# Designing a nanobody against a putative LuxR family regulator

The target is a putative LuxR family regulatory protein from Pseudomonas sp. M47T1.

Target sequence: MVHSGRGVSSVLSLVRSQDEISIGEFYDKAGDVLWLANLVHNALAIRIDTAVQQQLADSAAEAGLSPREREVLKWTAQGLTSVDVAKVLQLSERTVNFHIARCIEKLGVCNKLSAVVRAVLCGLI

Starting nanobody, numbered sequentially like the target: QVQLQESGGGLVQPGGSLRLSCAASGTTYIYGAKGWYRQAPGKERELVASILYTGSAIYAESVEGRFTISRDNVKNTLYLQMNSLKPEDTAMYYCRDYFYDSWGQGTQVTVSS

In silico complex, binder last:
């Protein structure tokens, strides 16, 4: 399970030491599930503002994400499994996985974690 | 390890109100989603409401419009405001932290005439 303290600090130190890391290089280095989960959670700390939430929703629509796809990613980013997302949104697990697969395709990534990461970093959730 | 402690349950008449609290202590993570579940005697535990760090919330159909979930991210406390209570709301209520996949011990809510 990811801990916010030491993992977050290590990720921030690495990012600062490589001030000009391209987004492509960042994804190449984001193979560690624990490191990546800490990065995502740290970025979520700044998304409490309602006006920011509307701006993020507008950006997601421009990127081709449906409102349901965006919602699935938001709950996934905060720790829910597909089974739990299905319960929260009153969908079947199969439908949740379909939405995740659509997100993966639309965002041009290869898995659920990468979809969450891209959505956070590109300001879509 | 996060530790979750519910409080605020009790006996109330139909139409009454209660406010449940869930205090988190120990190793906490405030950016994760949280939820309230309930279990009536002889039934399975069911989702009541869940809430994102940002305050965005989802409710079971049976409680929508009557219950309000909220969270205080500074105090690491989750709340459930329950209004217009019905006998069908009688259950043990549990707090859940999705990030740690952890549950509280529960607080009993009894609605009876």
């Amino acid at each position: 399970m990811v801990h916010s303290g030491r993992g977050v600090s290590s990720v921030l130190s690495l990012v600062r030491s490589q001030d000009e890391i391209s987004i492509g290089e960042f994804y190449d280095k984001a193979g560690d599930v624990l490191w990546l989960a800490n990065l995502v959670h740290n970025a979520l700390a700044i998304r409490i503002d309602t006006a920011v939430q509307q701006q993020l929703a507008d950006s997601a629509a421009e990127a081709g994400l449906s409102p349901r796809e965006r919602e699935v990613l938001k709950w996934t980013a905060q720790g829910l499994t597909s089974v739990d997302v299905a319960k929260v949104l009153q969908l079947s697990e199969r439908t949740v996985n379909f939405h995740i697969a659509r997100c993966i395709e639309k965002l041009g990534v290869c898995n659920k974690l990468s979809a969450v990461v891209r959505a956070v970093l590109c300001g879509l959730i | 390890q996060v530790q979750l402690q519910e409080s605020g349950g009790g006996l109330v008449q139909p139409g009454g109100s209660l406010r449940l609290s869930c205090a988190a202590s120990g190793t906490t993570y405030i950016y994760g989603a949280k939820g309230w579940y309930r279990q009536a005697p002889g039934k399975e535990r069911e989702l009541v409401a869940s809430i994102l760090y940002t305050g965005s919330a989802i409710y079971a159909e049976s409680v929508e419009g009557r219950f309000t979930i909220s969270r205080d991210n500074v105090k690491n406390t989750l709340y459930l405001q329950m209004n217009s209570l019905k006998p069908e709301d009688t259950a043990m209520y549990y707090c859940r932290d999705y990030f740690y996949d952890s549950w509280g011990q529960g607080t009993q809510v009894t609605v009876s005439s």

All structures and binding effects here are computed predictions and should not be taken as experimental results.

## 1. L52M and I58L

In the binder's CDR2, L52 packs against target K74, W75 and Q78, and I58 against W75 and V88. Does the L52M/I58L mutant bind less well than the starting design?

Prediction: Yes, far less well. No reliable pose emerges. Both substitutions stay hydrophobic, so shape may matter around target W75.

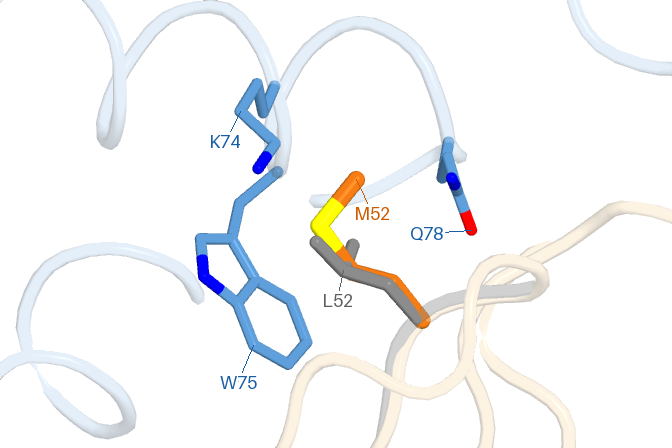
L52M overlaid on the earlier pose near K74, W75 and Q78, with the old side chain gray, the new orange and target residues blue. The close-ups each come from a single predicted structure, whose polar contacts are dashed; the text follows the consensus of the predictions, so the two can differ.

## 2. A57W

Binder A57, in CDR2, makes no lasting target contact. Would A57W make binding worse or better?

Prediction: Much worse. The complex cannot be placed with confidence, and the contacts do not explain why.

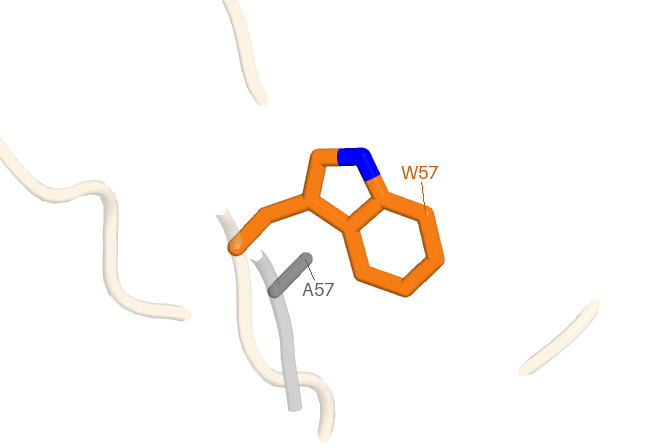
A57W, with no target residue close enough to draw.

## 3. L52S

L52S puts a small polar group in place of the binder leucine touching target K74, W75 and Q78. Does it strengthen or weaken the complex?

Prediction: It does neither, and the starting design remains the working design. S52 touches only target W75, and binder A33 loses a backbone hydrogen bond to target Q78. Leucine's bulk seems dispensable here.

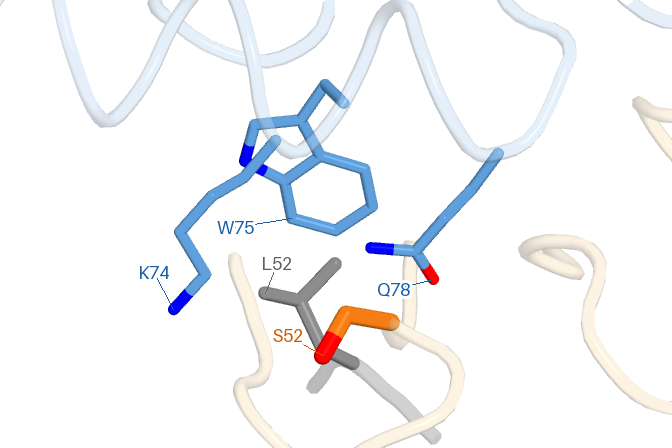
L52S beside target K74, W75 and Q78.

## 4. L52W and Y59F

L52W enlarges that same side chain, while Y59F removes the hydroxyl from a CDR2 tyrosine grazing target Q90. Does the pair improve binding, or is it a liability?

Prediction: It is a large liability. No dependable pose forms. Tryptophan may crowd target W75, though Y59F could contribute.

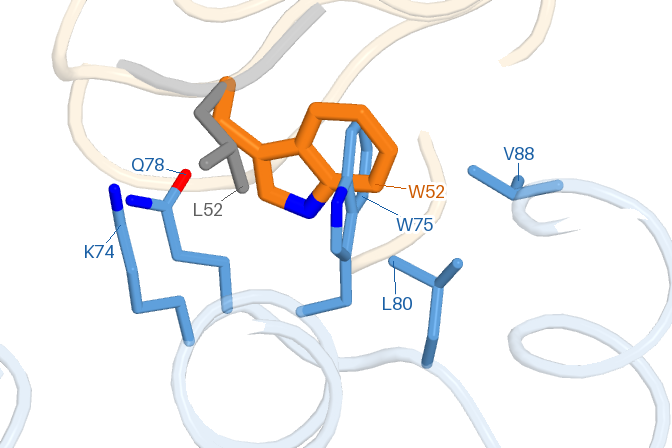
L52W overlaid on the earlier pose near target K74, W75 and Q78.

## 5. G32S, A33G and L52S

In CDR1, G32 brushes target Q78, while A33 packs against W75 and hydrogen-bonds to Q78 through its backbone. Is there any benefit from G32S and A33G together with L52S?

Prediction: None; binding is far worse. The pose becomes uncertain. Since L52S alone is tolerated, the CDR1 substitutions are suspect, perhaps because they unsettle the backbone facing target Q78.

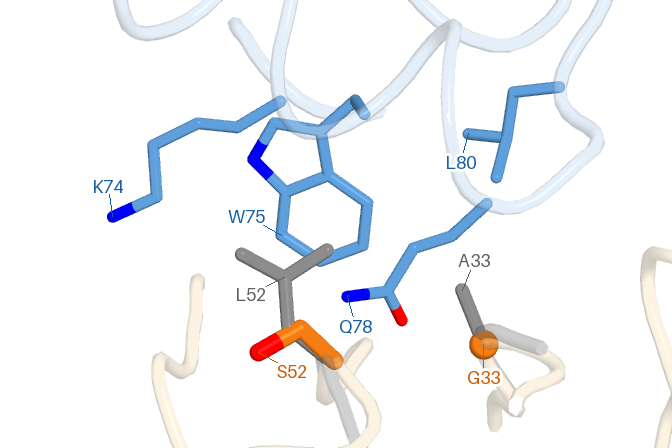
L52S and A33G overlaid on the earlier pose near target W75 and Q78.

## 6. T54E, A57W and Y59K

In CDR2, T54 rests against target R47, A57 has no steady partner, and Y59 grazes target Q90. Is the T54E/A57W/Y59K mutant a stronger or weaker binder?

Prediction: Stronger, and it becomes the working design. E54 forms a salt bridge with target K74, hydrogen-bonds to Q78 and packs against Q53. Binder Y29 gains target A37, while W57 and K59 make no stable contact. Charge pairing is a plausible reason, though not isolated. Notice that A57W, harmful alone, is accommodated in this company.

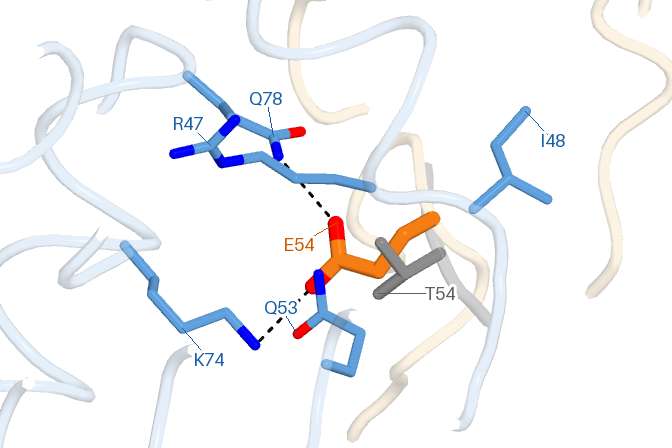
T54E among target R47, Q53, K74 and Q78.

## 7. S56N and I58G

Binder S56 lightly touches target K74 and W75, and I58 packs against W75 and V88. Does the S56N/I58G mutant bind less well than the working design?

Prediction: No, it binds better, and both substitutions are carried forward. N56 and G58 only skim those same partners, but the pose shifts. Binder L47 gains target K87, and K59 bonds to Q90 through a backbone hydrogen bond. Binder Y29 trades target A37 for a bond to the L39 backbone, while Y31 loses H41. Removing bulk may let the binder settle differently.

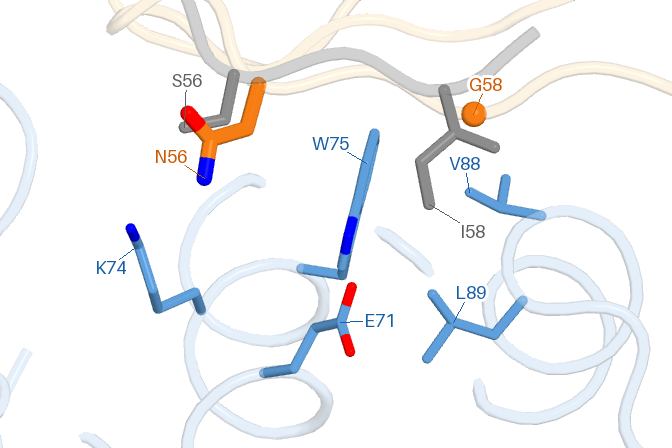
I58G and S56N near target K74, W75 and V88.

## 8. I51E, Y53I and Y98F

In CDR2, I51 grazes target W75 and Y53 packs against A45 and I48; in CDR3, Y98 lies against target L80. Would I51E, Y53I and Y98F make binding worse or better?

Prediction: Far worse. No credible pose is found. A charge replacing hydrophobic I51 could disturb CDR2, but the three effects are not separated.

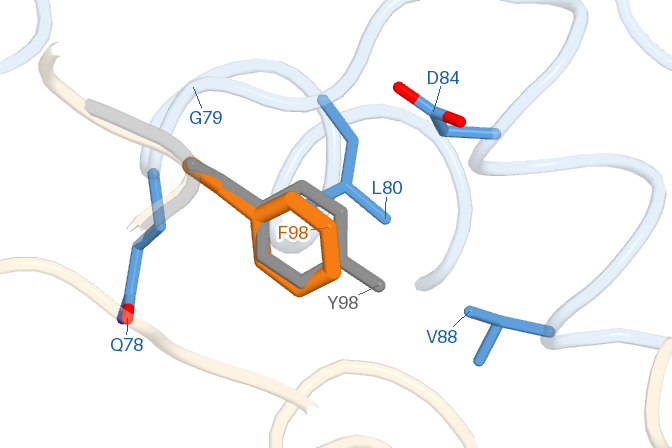
Y98F overlaid on the earlier pose near target L80 and D84.

## 9. Y29F and L52Y

Y29, in CDR1, hydrogen-bonds to the target's L39 backbone and packs against L39 and N42. Binder L52 touches target W75 and Q78. Do Y29F and L52Y strengthen or weaken the complex?

Prediction: They weaken it greatly. In a shifted pose, F29 has no steady contact, possibly for want of the hydroxyl. Y52 reaches target K74 and hydrogen-bonds to Q78 but leaves W75. A new hydrogen bond need not mean a better interface.

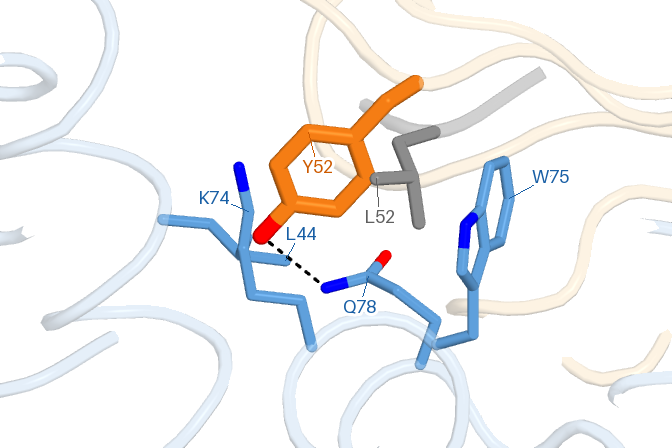
L52Y near target K74, W75 and Q78.

## 10. Y29H and G58P

Y29H replaces the same tyrosine beside target L39, and G58P stiffens the binder backbone near target W75 and V88. Does the pair improve binding, or is it a liability?

Prediction: It is a liability. The pose moves, H29 meets target H41, and P58 makes no lasting contact. Binder Y31, Y53 and F99 gain packing, but K59 loses its bond to target Q90, perhaps because proline constrains the adjoining backbone.

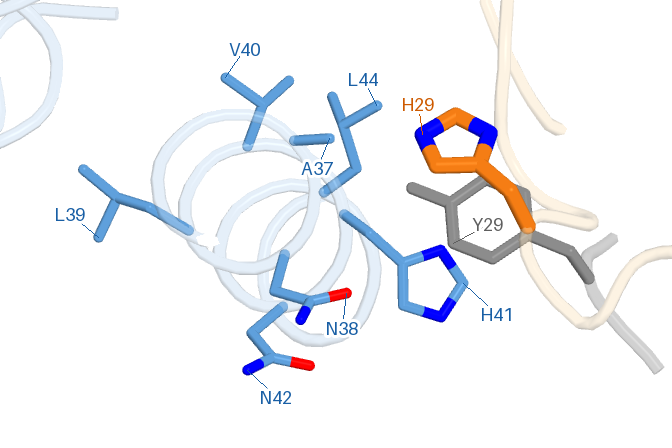
Y29H near target L39, H41 and N42.

## 11. Y31H and Y98M

Binder Y31 packs against target N42, and Y98 against target L80. Is there any benefit from Y31H with Y98M?

Prediction: None; they do considerable harm. The model finds no convincing pose. Either contact may need a broad aromatic ring.

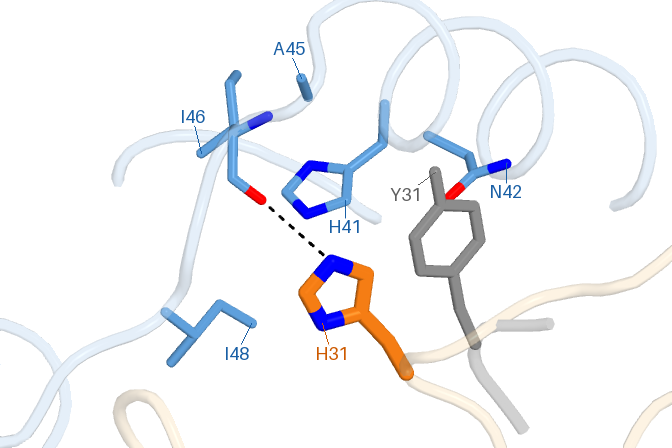
Y31H near target H41, N42 and A45.

## 12. S50D and F99T

S50, in CDR2, sits against target W75, and F99, in CDR3, against target W35. Is the S50D/F99T mutant a stronger or weaker binder?

Prediction: Much weaker. Its placement is unresolved. Burying a charge against one tryptophan or withdrawing a ring from the other could each be costly.

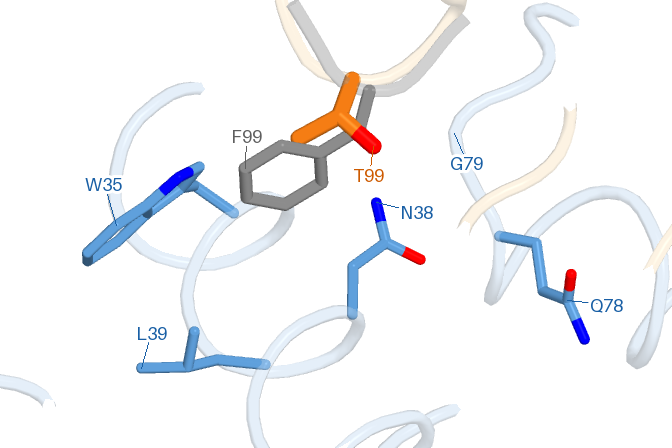
F99T overlaid on the earlier pose near target W35, N38 and L39.

## 13. Y53P

Binder Y53 packs against target A45 and I48. Does the Y53P mutant bind less well than the working design?

Prediction: No, it binds better and becomes the working design. P53 only brushes target I48 and Q78. As the pose shifts, binder Y31 gains target H41 and I48, and E54 regains Q53, although Y29 loses its bond to L39. Proline may brace CDR2 while leaving Y31 room against the helix.

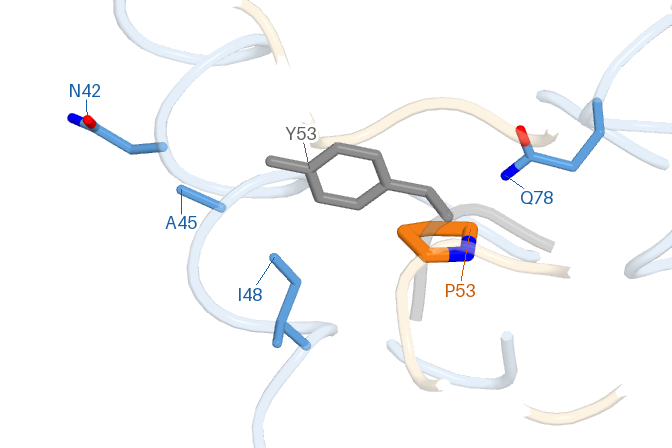
Y53P near target A45, I48 and Q78.

## 14. S50V, E54F and K59T

Binder S50 touches target W75, and K59 has its backbone hydrogen bond with Q90. Binder E54 pairs with target K74 and packs against I48 and Q53. Would S50V, E54F and K59T make binding worse or better?

Prediction: Far worse. The binder docks differently, with V50 against target W35, L36 and L39, F54 against I48 and V52, and T59 grazing W35. Trading a salt bridge for hydrophobic surface may remove what orients it.

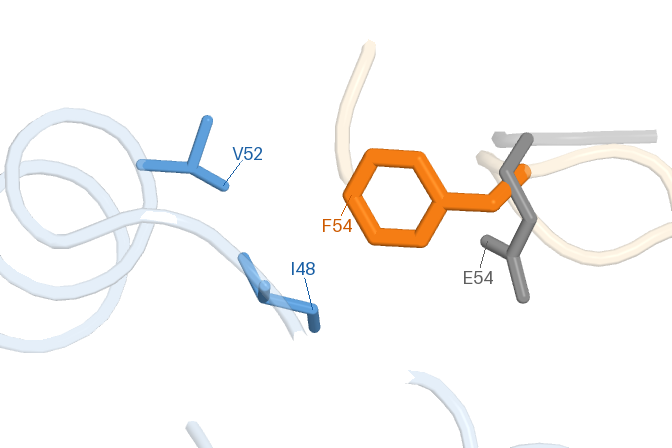
E54F near target I48 and V52, with the old binder overlaid on the new pose.

## 15. I30V and G32T

In CDR1, I30 packs against target I48 and G32 skims Q78. Do I30V and G32T strengthen or weaken the complex?

Prediction: They weaken it. V30 loses its contact, plausibly being too short, and T32 still only skims target Q78. The shifted pose gains contacts, including a salt bridge from binder R96 to target D84. However, binder Y31 loses target L44, and framework Y37 and L47 lose their packing against D84.

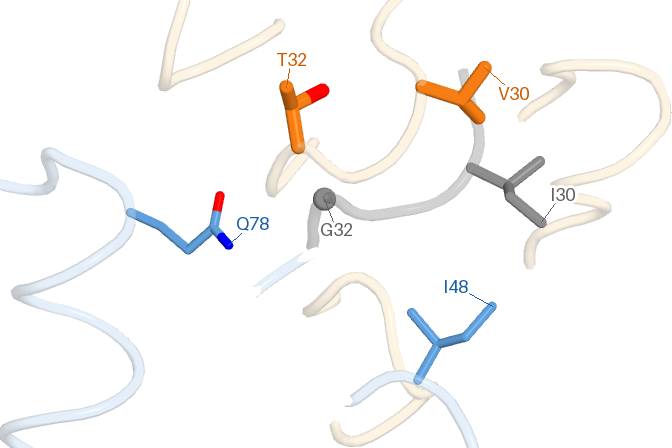
G32T and I30V near target I48 and Q78.

## 16. Y98F

Y98F removes the hydroxyl from the binder ring resting against target L80. Does it improve binding, or is it a liability?

Prediction: Neither; it is about neutral, and Y98 stays. F98 keeps the L80 contact, suggesting that the ring does the work. This points toward I51E or Y53I as the trouble in mutant 8, although that background differed.

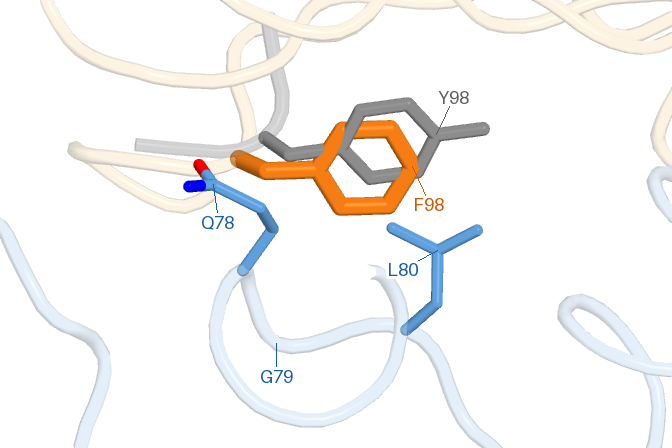
Y98F beside target Q78, G79 and L80.

## 17. P53Y, G58I and K59Y

Binder P53 brushes target I48 and Q78, G58 brushes W75 and V88, and K59 hydrogen-bonds with Q90. Is there any benefit from restoring the starting residues through P53Y, G58I and K59Y?

Prediction: None; the loss is large. No trustworthy pose remains. These bulkier residues may not suit the remodelled CDR2, which still carries W57.

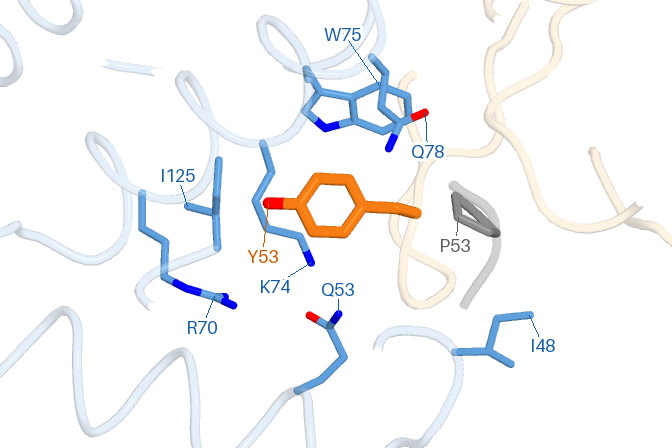
P53Y overlaid on the earlier pose near target I48, K74 and Q78.

## 18. Y31E, G58S and Y98R

Binder Y31 now packs against target H41, L44, A45 and I48, G58 grazes W75 and V88, and Y98 covers L80. Is the Y31E/G58S/Y98R mutant a stronger or weaker binder?

Prediction: Far weaker. It has no well-defined pose. Two charges replace rings on largely hydrophobic patches, a likely mismatch, though G58S may contribute.

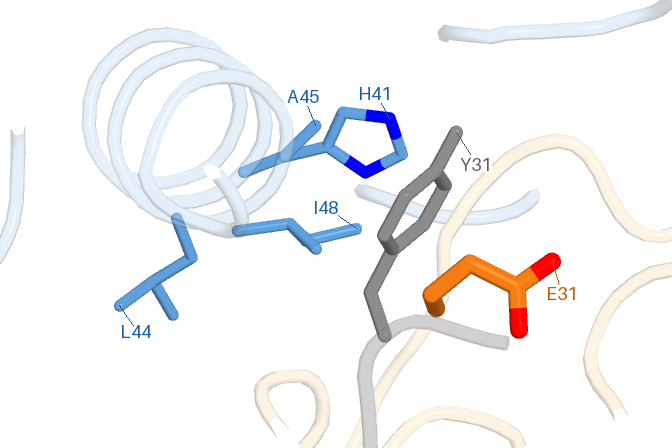
Y31E near target H41, L44, A45 and I48.

## What the predictions favor

The best design is mutant 13, carrying Y53P, T54E, S56N, A57W, I58G and Y59K. It is predicted to bind far better than the start, with moderate confidence in its interface.

Final sequence: QVQLQESGGGLVQPGGSLRLSCAASGTTYIYGAKGWYRQAPGKERELVASILPEGNWGKAESVEGRFTISRDNVKNTLYLQMNSLKPEDTAMYYCRDYFYDSWGQGTQVTVSS

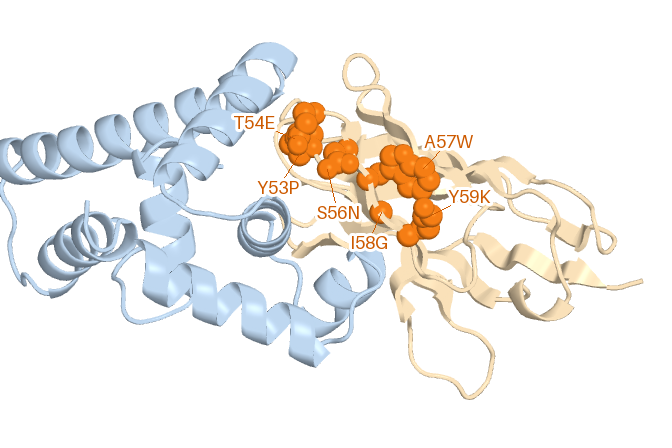
The final complex, with the target pale blue, the binder pale orange and changed side chains as orange spheres.

The predictions favor aromatic and hydrophobic cover for the target helix spanning H41 to I48, supplied by binder Y29, I30 and Y31. At target W75 and Q78, they favor modest side chains at binder 50 and 52, with the A33 backbone bonding to Q78. Target K74 suits an acidic partner at binder 54, and target L80 suits tyrosine or phenylalanine at binder 98.

Framework residues also carry the interface: binder Y37 hydrogen-bonds to target D84, L47 packs against D84, K87 and V88, and E64 joins K59 in bonding to Q90. Within CDR2, proline is favored at 53, as is glycine at 58 alongside N56.

The modelled results argue against large rings at binder 52, charges facing hydrophobic patches, and changes to G32 and A33. Most of those warnings come from combined substitutions, so they apply less certainly to any one residue.